Scientist: The target is an HTH crp-type domain-containing protein from Corynebacterium glutamicum.

Target sequence: MQQHPTSTVEQRVAAALQHLDAKLGQIRQDGSSLLQVRLRRDDVAGMAGTTVESASRAMARMKKTGVIDSGREWIAITNHQALADLVAGL

Starting antibody Fv, numbered sequentially along each chain: VH: QVQLVESGGGVVKPGGSLRVSCVVSGFTFSSYDMHWVRQAPGKGLEWVSSIDEDSDDINYAESVKGRFTISRDNAKNSLYLQMNSLRAEDTAVYYCARLALGTSPEYRDSPWGQGTLVTVSS VL: QAVVTQPPSVSGAPGQRVIISCTGSGSNSGRVYLVHWYQQLPGTAPKLLIYGNSNRASGVPDRFSGSKSGTSASLAITGLQAEDEADYYCQSIDLSGVVVFGGGTKLTVL

Structure prediction before any mutation:
Amino acid sequence: MQQHPTSTVEQRVAAALQHLDAKLGQIRQDGSSLLQVRLRRDDVAGMAGTTVESASRAMARMKKTGVIDSGREWIAITNHQALADLVAGL
Amino acid sequence: QVQLVESGGGVVKPGGSLRVSCVVSGFTFSSYDMHWVRQAPGKGLEWVSSIDEDSDDINYAESVKGRFTISRDNAKNSLYLQMNSLRAEDTAVYYCARLALGTSPEYRDSPWGQGTLVTVSS
Amino acid sequence: QAVVTQPPSVSGAPGQRVIISCTGSGSNSGRVYLVHWYQQLPGTAPKLLIYGNSNRASGVPDRFSGSKSGTSASLAITGLQAEDEADYYCQSIDLSGVVVFGGGTKLTVL
């Protein structure tokens, strides 16, 4: 799925994660959403219409800023409002 | 024992150049983002630059962009800052640091060196 | 780029509680999601106290605590001791990879 030409890689990766959250997310007691799937960089990059390298850099920055957390076989959305703000370009 | 040891500070004239270095031991240097943070005499902390483990994501404070270059040599456990076109306002103690960058337990420690003084004066 | 603002000083007597604030301001102020706290004793390098808003760093006693609500984060110090007299800095990183430090807060123990 191609994103609008004016959207940034960060916006498109955030939208991909939001989409995955809607399909696969399981809400935990602390309000985070857990995606218990093996992380596939190619899948997120493909959904965001970008390279694996660019998607990986965007996700690393989201982890450093507390929008997501991740491990080998999981992604957690730790701040849903922050993720929504990124999708909106805010 | 974790150690970060900066070196290369000194006195330079405005417009001059200086390279500061940091040698790291006691943790897996190649697994972490590294940072330069400076502190002018009597002032607060100012972030200068960062570099990720593979040198793919490099960032600079606006005040140093175009004049400073961060680099690392993972084989030598060393972090570098090349400072060109130095100005009086660049006078500071320069710290090599591993900053806290997330919520994961790997950020429970944030080791800093003791700094190296760079003085830019006529 | 985000800016975080701290009061320039706070004070308290031994045994009391003090709170140091760190508030996002300027452009992108709403994008300060994680705040980390450092202590700097006179003549020394900074030491991490709190990471990720509320997690204590290694060896930090539980009388130091952090919290965040909206664009404002707080470092609370209870059971204040003379050795707590220091400068305290908050730090964040934005999505562009830019790190920001607050201006620092000098804590005086009376």
């Amino acid at each position: 799925m191609q994103q609008h030409p004016t959207s940034t890689v960060e916006q498109r990766v955030a939208a991909a994660l939001q989409h995955l959250d809607a399909k696969l997310g399981q809400i935990r007691q602390d309000g985070s959403s857990l995606l218990q799937v093996r992380l596939r960089r190619d899948d997120v990059a493909g959904m965001a219409g970008t390279t694996v390298e660019s998607a990986s850099r965007a996700m690393a920055r989201m982890k450093k800023t507390g929008v997501i957390d991740s491990g080998r076989e999981w992604i957690a959305i730790t701040n849903h409002q922050a993720l929504a703000d990124l999708v909106a370009g805010l | 024992q974790v150690q970060l040891v900066e070196s290369g500070g000194g006195v330079v004239k405005p417009g001059g150049s200086l390279r500061v270095s940091c040698v790291v031991s006691g943790f897996t240097f190649s697994s972490y983002d590294m940072h330069w943070v400076r502190q002018a005499p009597g002032k607060g902390l100012e972030w200068v630059s960062s570099i990720d483990e593979d040198s793919d994501d490099i960032n600079y404070a606006e005040s140093v962009k175009g004049r400073f270059t961060i680099s690392r040599d993972n084989a030598k456990n060393s972090l570098y800052l090349q400072m060109n076109s130095l100005r009086a306002e660049d006078t500071a103690v320069y710290y090599c640091a591993r900053l806290a960058l997330g919520t994961s337990p790997e950020y429970r420690d944030s080791p800093w060196g003791q700094g190296t003084l760079v003085t830019v004066s006529s | 780029q985000a800016v975080v603002t701290q009061p320039p000083s706070v004070s308290g007597a031994p045994g009391q509680r003090v709170i140091i604030s760190c508030t996002g301001s300027g452009s992108n102020s709403g994008r300060v999601y994680l705040v980390h706290w450092y202590q700097q004793l006179p003549g020394t390098a900074p030491k991490l106290l709190i990471y990720g808003n509320s997690n204590r760093a290694s060896g930090v006693p539980d009388r130091f605590s952090g919290s965040k609500s909206g664009t404002s984060a707080s470092l609370a110090i209870t059971g204040l001791q003379a050795e707590d007299e220091a400068d305290y800095y908050c730090q964040s990183i934005d999505l562009s990879g830019v790190v920001v430090f607050g201006g620092g807060t000098k804590l005086t123990v009376l």

Colleague: Every structure and binding outcome here comes from prediction, and nothing is measured.

Scientist: What does light-chain Gly97Lys do?

Colleague: It is predicted to be very harmful. This CDR-L3 glycine only grazes the target's Arg61, and with lysine there is no reliable model of the complex. A long, positive side chain may be unwelcome beside an arginine, or the loop may need glycine's flexibility. The starting design stays the running best.

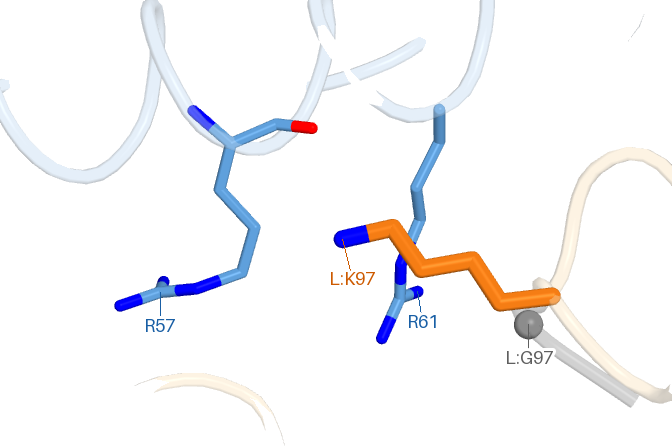
Light-chain Gly97Lys, overlaid on the earlier pose near target Arg57 and Arg61, with the old side chain gray, the new one orange and target residues blue. Throughout, dashed lines are the polar contacts of just the one model drawn; some don't hold up in repeat predictions, and the text doesn't count them.

Scientist: And light-chain Tyr33Phe, in CDR-L1?

Colleague: That mutant is a poorer predicted binder, so tyrosine stays. The tyrosine rests against target Val67 and Ala82, while phenylalanine keeps Ala82 and trades Val67 for Thr65. Removing the hydroxyl may let the ring settle less favorably, though the contacts give no clear cause.

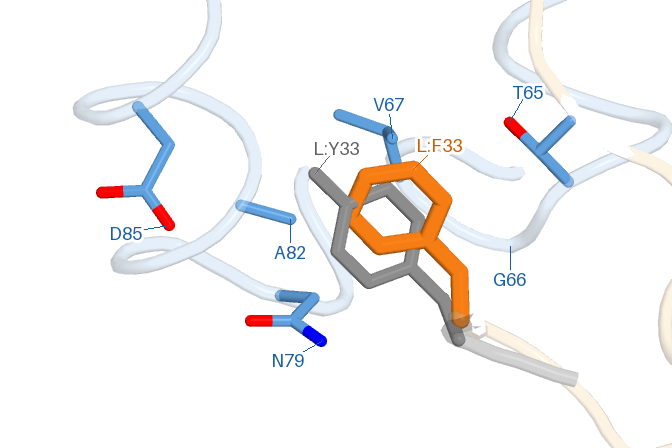
Light-chain Tyr33Phe with target Thr65, Gly66, Val67, Asn79, Ala82 and Asp85.

Scientist: What about heavy-chain Asp57Trp together with light-chain Leu34Asn?

Colleague: The pair is expected to enhance affinity, and this mutant becomes the running best. In CDR-H2, the aspartate lies against target Arg57 and forms a salt bridge with Arg61. Tryptophan instead packs against Arg61 and Lys64, whose long side chains suit a broad aromatic ring. In CDR-L1, leucine's contacts with target Thr65 and Gly66 give way to a hydrogen bond from asparagine to the Thr65 backbone.

The pose also shifts. Heavy-chain Glu53 and Asp56 gain salt bridges to target Lys64 and Arg57, respectively, and heavy-chain Asp33 now packs against Lys64. Light-chain Leu95 leaves target Thr65, and light-chain Ser96 loses its backbone hydrogen bond to Arg61. Since the mutations arrive together, neither can take the credit alone.

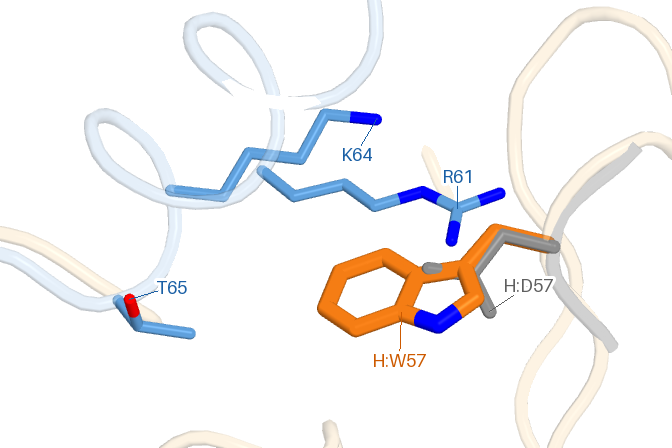
Heavy-chain Asp57Trp, with the old binder overlaid on the new pose, beside target Arg61, Lys64 and Thr65.

Scientist: From there, how does heavy-chain Trp57Gly fare?

Colleague: It is expected to reduce affinity sharply. Glycine has no side chain to replace the ring lying against target Arg61 and Lys64, and no convincing pose emerges. That suggests the new arrangement leans on this packing, so tryptophan is kept.

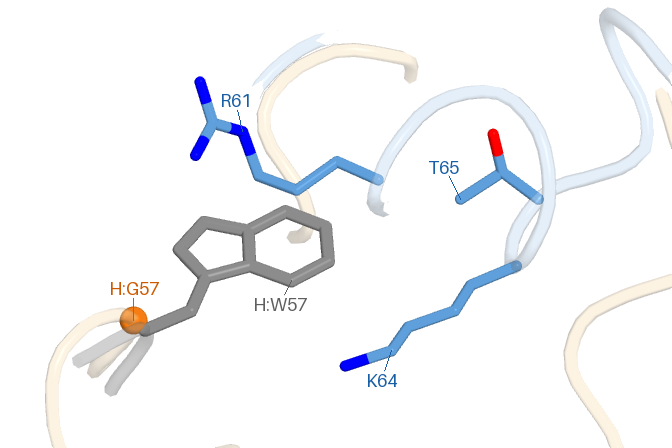
Heavy-chain Trp57Gly with target Arg61, Lys64 and Thr65.

Scientist: What happens with light-chain Leu95Tyr, in CDR-L3?

Colleague: The mutation is predicted to be harmful and is dropped. Leucine sits against target Ala82 and Leu86. Tyrosine keeps Leu86, gives up Ala82 and reaches Glu10, Arg61 and Met62, while light-chain Arg31 picks up target Asp85. A wider reach need not mean a better fit, and the compact, nonpolar leucine probably suits this patch better.

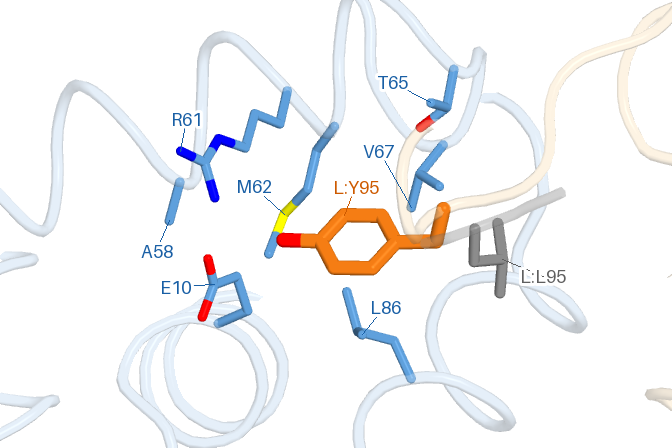
Light-chain Leu95Tyr with target Glu10, Ala58, Arg61, Met62, Thr65, Val67 and Leu86.

Scientist: And heavy-chain Asp33Glu, in CDR-H1?

Colleague: It gives a much poorer predicted binder, leaving the running best unchanged. The aspartate both packs against target Lys64 and forms a salt bridge with it. Glutamate has the same charge, yet the complex can no longer be placed with confidence. There may be no room for its extra methylene.

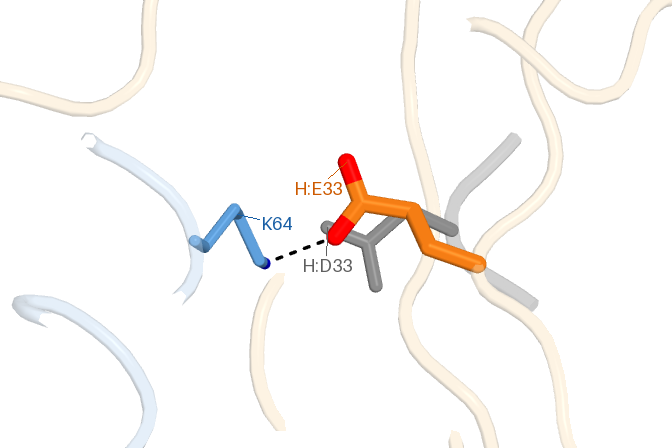
Heavy-chain Asp33Glu with target Lys64.

Scientist: What about heavy-chain Asp33Ser?

Colleague: That one is predicted to be helpful, and the mutant takes over as the running best. Serine gives up the salt bridge and hardly reaches target Lys64, but heavy-chain Asp52 now packs against that lysine. Heavy-chain Trp57 adds target Thr65 and light-chain Tyr33 adds target Asn79, although light-chain Asn34 loses its hydrogen bond to the Thr65 backbone. Taken with the glutamate result, this suggests that small size matters more here than charge, perhaps by letting neighboring residues settle around the lysine.

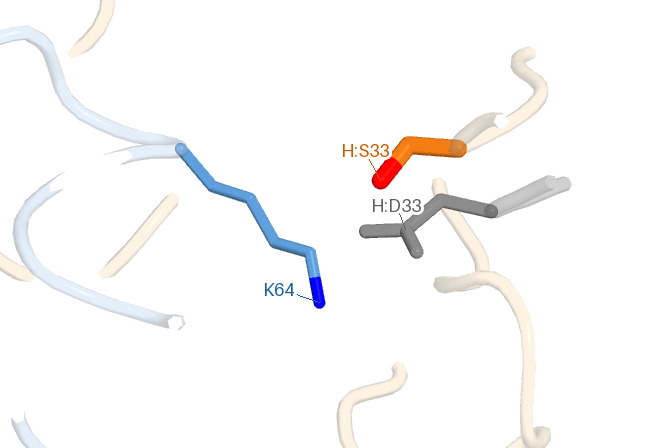
Heavy-chain Asp33Ser with target Lys64.

Scientist: How does heavy-chain Glu53Ser turn out?

Colleague: A large drop in affinity is expected, so it is not carried forward. This CDR-H2 glutamate forms a salt bridge with target Lys64, which neutral serine cannot do, and the mutant has no dependable pose. Negative charge seems important at this position.

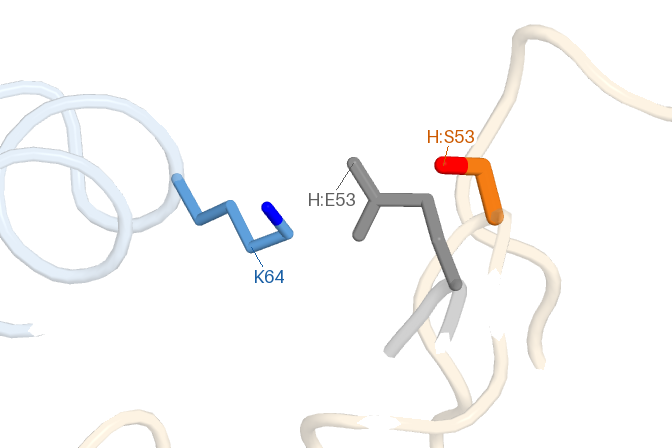
Heavy-chain Glu53Ser with target Lys64.

Scientist: And heavy-chain Glu53Asp?

Colleague: This is a better predicted binder, and it becomes the running best. Aspartate preserves the salt bridge to target Lys64, and over on the light chain, Arg31 gains contact with target Asp85. The shorter, less flexible acid may hold the lysine at a distance that suits the rest of the interface.

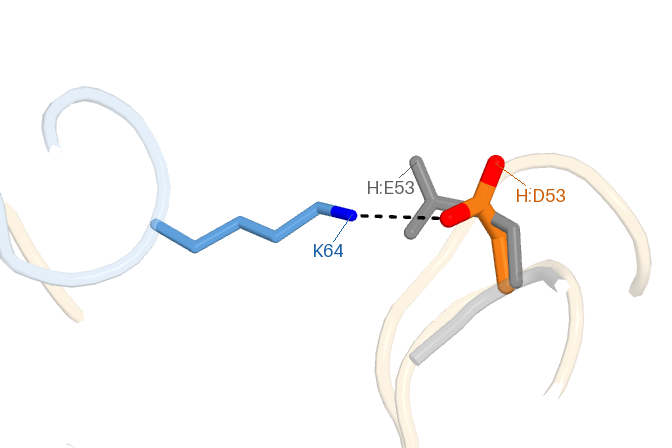
Heavy-chain Glu53Asp with target Lys64.

Scientist: In CDR-H3, what does heavy-chain Tyr107Gln do?

Colleague: It is expected to reduce affinity, so tyrosine remains. The ring only brushes target Lys63, and glutamine makes no lasting contact with the target. Light-chain Arg31 also loses its packing against target Asp85. So faint a direct contact hardly explains the result, but the ring might help support the loop.

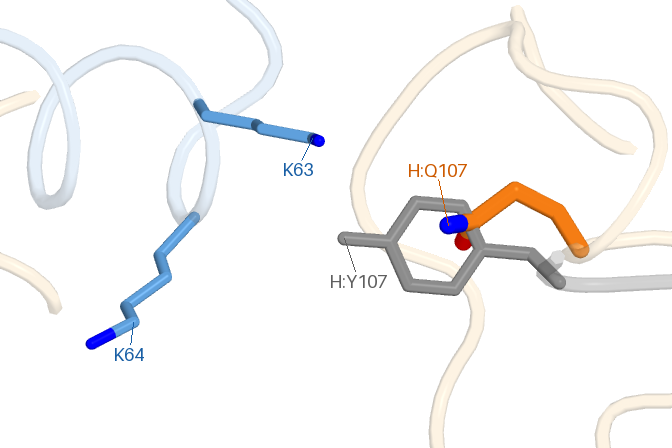
Heavy-chain Tyr107Gln with target Lys63 and Lys64.

Scientist: And next door, heavy-chain Glu106Ser?

Colleague: The change is predicted to be harmless, with about the same outcome as the running best, which keeps its glutamate. That side chain just skims target Lys63, and serine has no consistent target contact. An acid near a lysine seems to contribute little when the two scarcely meet.

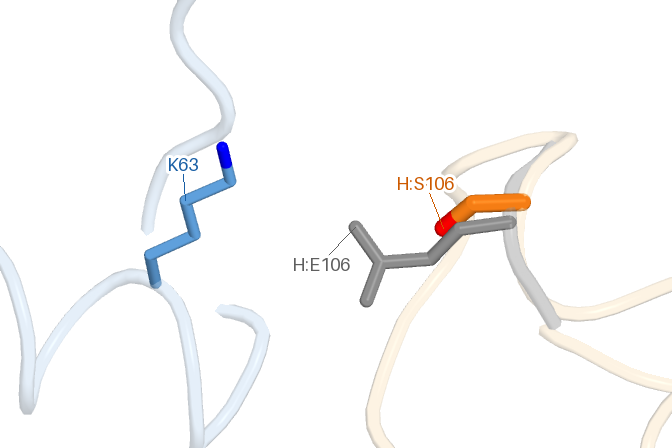
Heavy-chain Glu106Ser with target Lys63.

Scientist: What does light-chain Tyr33Phe do on the present running best?

Colleague: Here it is predicted to be very harmful, and it is again set aside. The tyrosine now lies against target Asn79, Gln81, Ala82 and Asp85, with a backbone hydrogen bond to Asn79 and a hydrogen bond to Asp85. Phenylalanine retains only a faint touch on Asn79, and light-chain Arg31 loses target Gln81. The hydroxyl probably anchors the ring at Asp85, which would explain why removing it costs more than it did in the starting design.

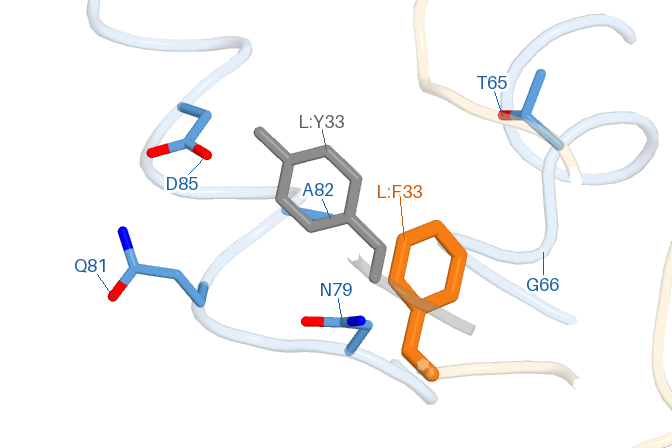
Light-chain Tyr33Phe with target Thr65, Gly66, Asn79, Gln81, Ala82 and Asp85.

Scientist: How about heavy-chain Trp57Gln?

Colleague: The mutant is a far poorer predicted binder, so tryptophan stays. Its ring spans target Arg61, Lys64 and Thr65, whereas glutamine reaches only Arg61. Together with the glycine result, this points to a need for a broad packing surface that a slim, polar side chain cannot supply.

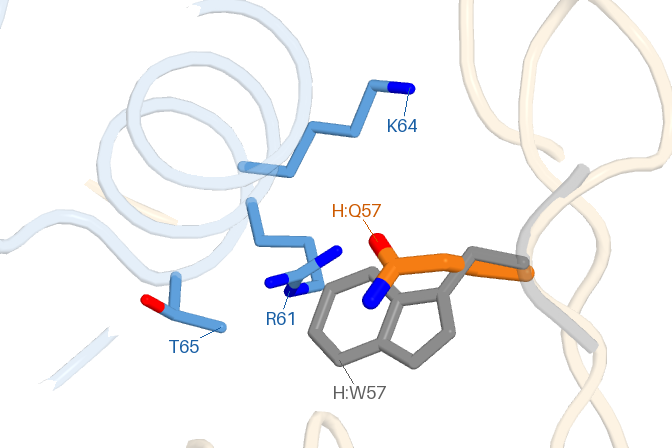
Heavy-chain Trp57Gln with target Arg61, Lys64 and Thr65.

Scientist: And light-chain Leu95Tyr in this background?

Colleague: It is expected to reduce affinity greatly and is not kept. Leucine now rests on target Asp85 and Leu86. Tyrosine again contacts Glu10, Arg61, Met62 and Leu86, and adds a hydrogen bond to the backbone of target Ala58. Light-chain Asn34 gains a hydrogen bond to target Asn79, but light-chain Tyr33 loses its packing on Asn79 and Gln81, and light-chain Arg31 loses Gln81 too. The larger ring seems to make its own contacts at the expense of CDR-L1.

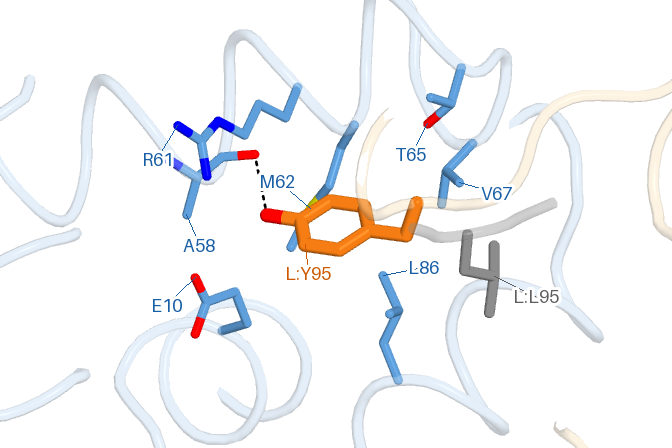
Light-chain Leu95Tyr with target Glu10, Ala58, Arg61, Met62, Thr65, Val67 and Leu86.

Scientist: What comes of heavy-chain Leu101Phe, in CDR-H3?

Colleague: That mutation is predicted to be harmful, and leucine is retained. Both side chains pack against target Lys64, but with phenylalanine, light-chain Arg31 no longer packs against target Asp85. The bulkier ring may nudge the binder out of position without gaining a new partner.

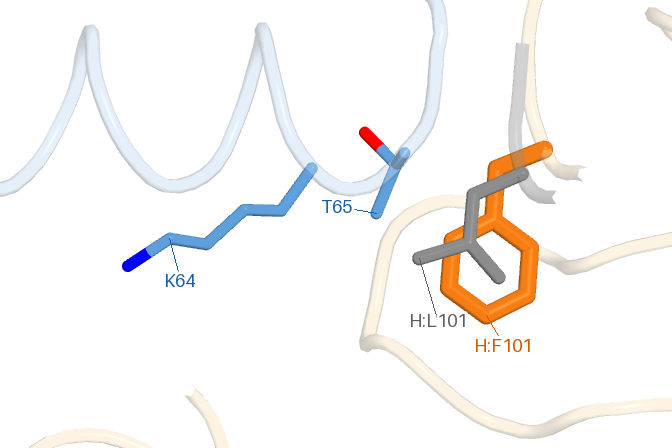
Heavy-chain Leu101Phe with target Lys64 and Thr65.

Scientist: And light-chain Tyr33Arg?

Colleague: Affinity is expected to fall steeply, so the running best stands. Arginine forms a salt bridge with target Asp85 and keeps Ala82, but it lacks tyrosine's contacts with Asn79 and Gln81. Light-chain Arg31 also loses its packing on Asp85, possibly because the arginines compete. With phenylalanine also faring badly, this position seems to need the ring and the hydroxyl together.

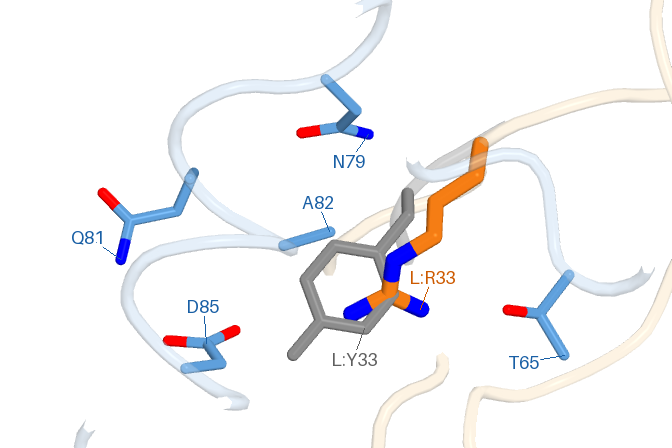
Light-chain Tyr33Arg with target Thr65, Asn79, Gln81, Ala82 and Asp85.

Scientist: What about heavy-chain Asp52Gln, in CDR-H2?

Colleague: It yields a much poorer predicted binder, and aspartate stays. The aspartate packs against target Lys64 and makes a salt bridge to it, while the glutamine mutant has no trustworthy pose. Glutamine is both neutral and longer, so lost charge, crowding or both could be responsible.

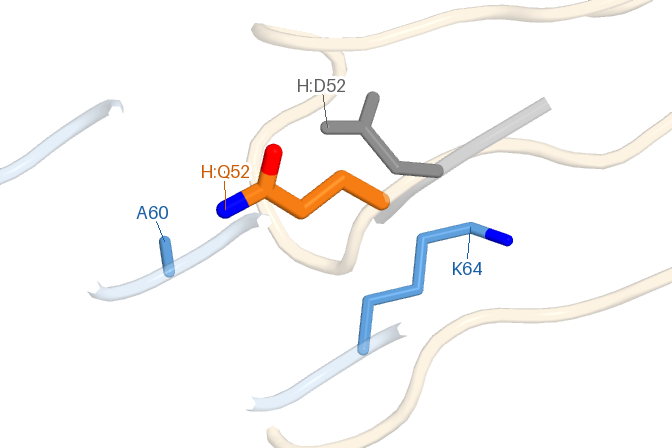
Heavy-chain Asp52Gln with target Ala60 and Lys64.

Scientist: Which design is best overall?

Colleague: The one carrying heavy-chain Asp33Ser, Glu53Asp and Asp57Trp with light-chain Leu34Asn. It is a far better predicted binder than the starting design, though confidence in its modelled interface is only moderate.

Its sequence is: VH: QVQLVESGGGVVKPGGSLRVSCVVSGFTFSSYSMHWVRQAPGKGLEWVSSIDDDSDWINYAESVKGRFTISRDNAKNSLYLQMNSLRAEDTAVYYCARLALGTSPEYRDSPWGQGTLVTVSS VL: QAVVTQPPSVSGAPGQRVIISCTGSGSNSGRVYNVHWYQQLPGTAPKLLIYGNSNRASGVPDRFSGSKSGTSASLAITGLQAEDEADYYCQSIDLSGVVVFGGGTKLTVL

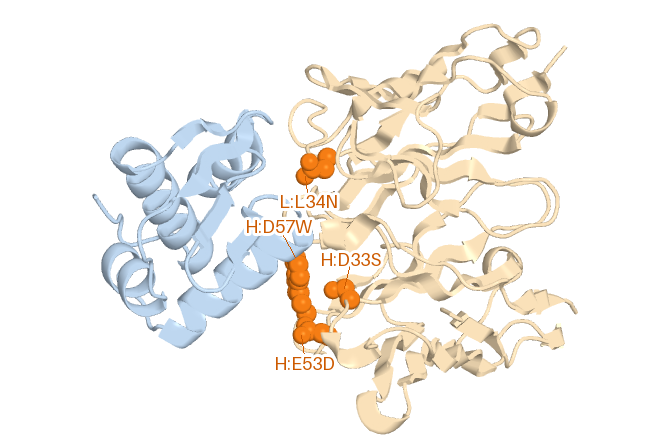
The whole final complex, with the target pale blue, the binder pale orange and the side chains that differ from the start as orange spheres.

Scientist: So what does this target want from a binder?

Colleague: Around target Lys64, the predictions favor short acids at heavy-chain positions 52 and 53, leucine at 101 and a small serine at 33. They favor the broad ring of heavy-chain Trp57 across target Arg61, Lys64 and Thr65, with heavy-chain Asp56 pairing with target Arg57.

On the other side, they favor light-chain Tyr33, which packs along target Asn79, Gln81, Ala82 and Asp85 while hydrogen bonding, and a compact light-chain Leu95 against target Asp85 and Leu86. In the final model, light-chain Arg31 also pairs with target Asp85, light-chain Asn34 hydrogen bonds to the target's Gly66 backbone, and light-chain Ile93 rests on target Thr65, though none of these is tested alone.

The predictions argue against neutralizing heavy-chain positions 52 or 53, shrinking heavy-chain Trp57 or Tyr107, or replacing light-chain Tyr33. They also disfavor added bulk at heavy-chain positions 33 and 101 or light-chain position 95, and a lysine at light-chain position 97, near the target's Arg61.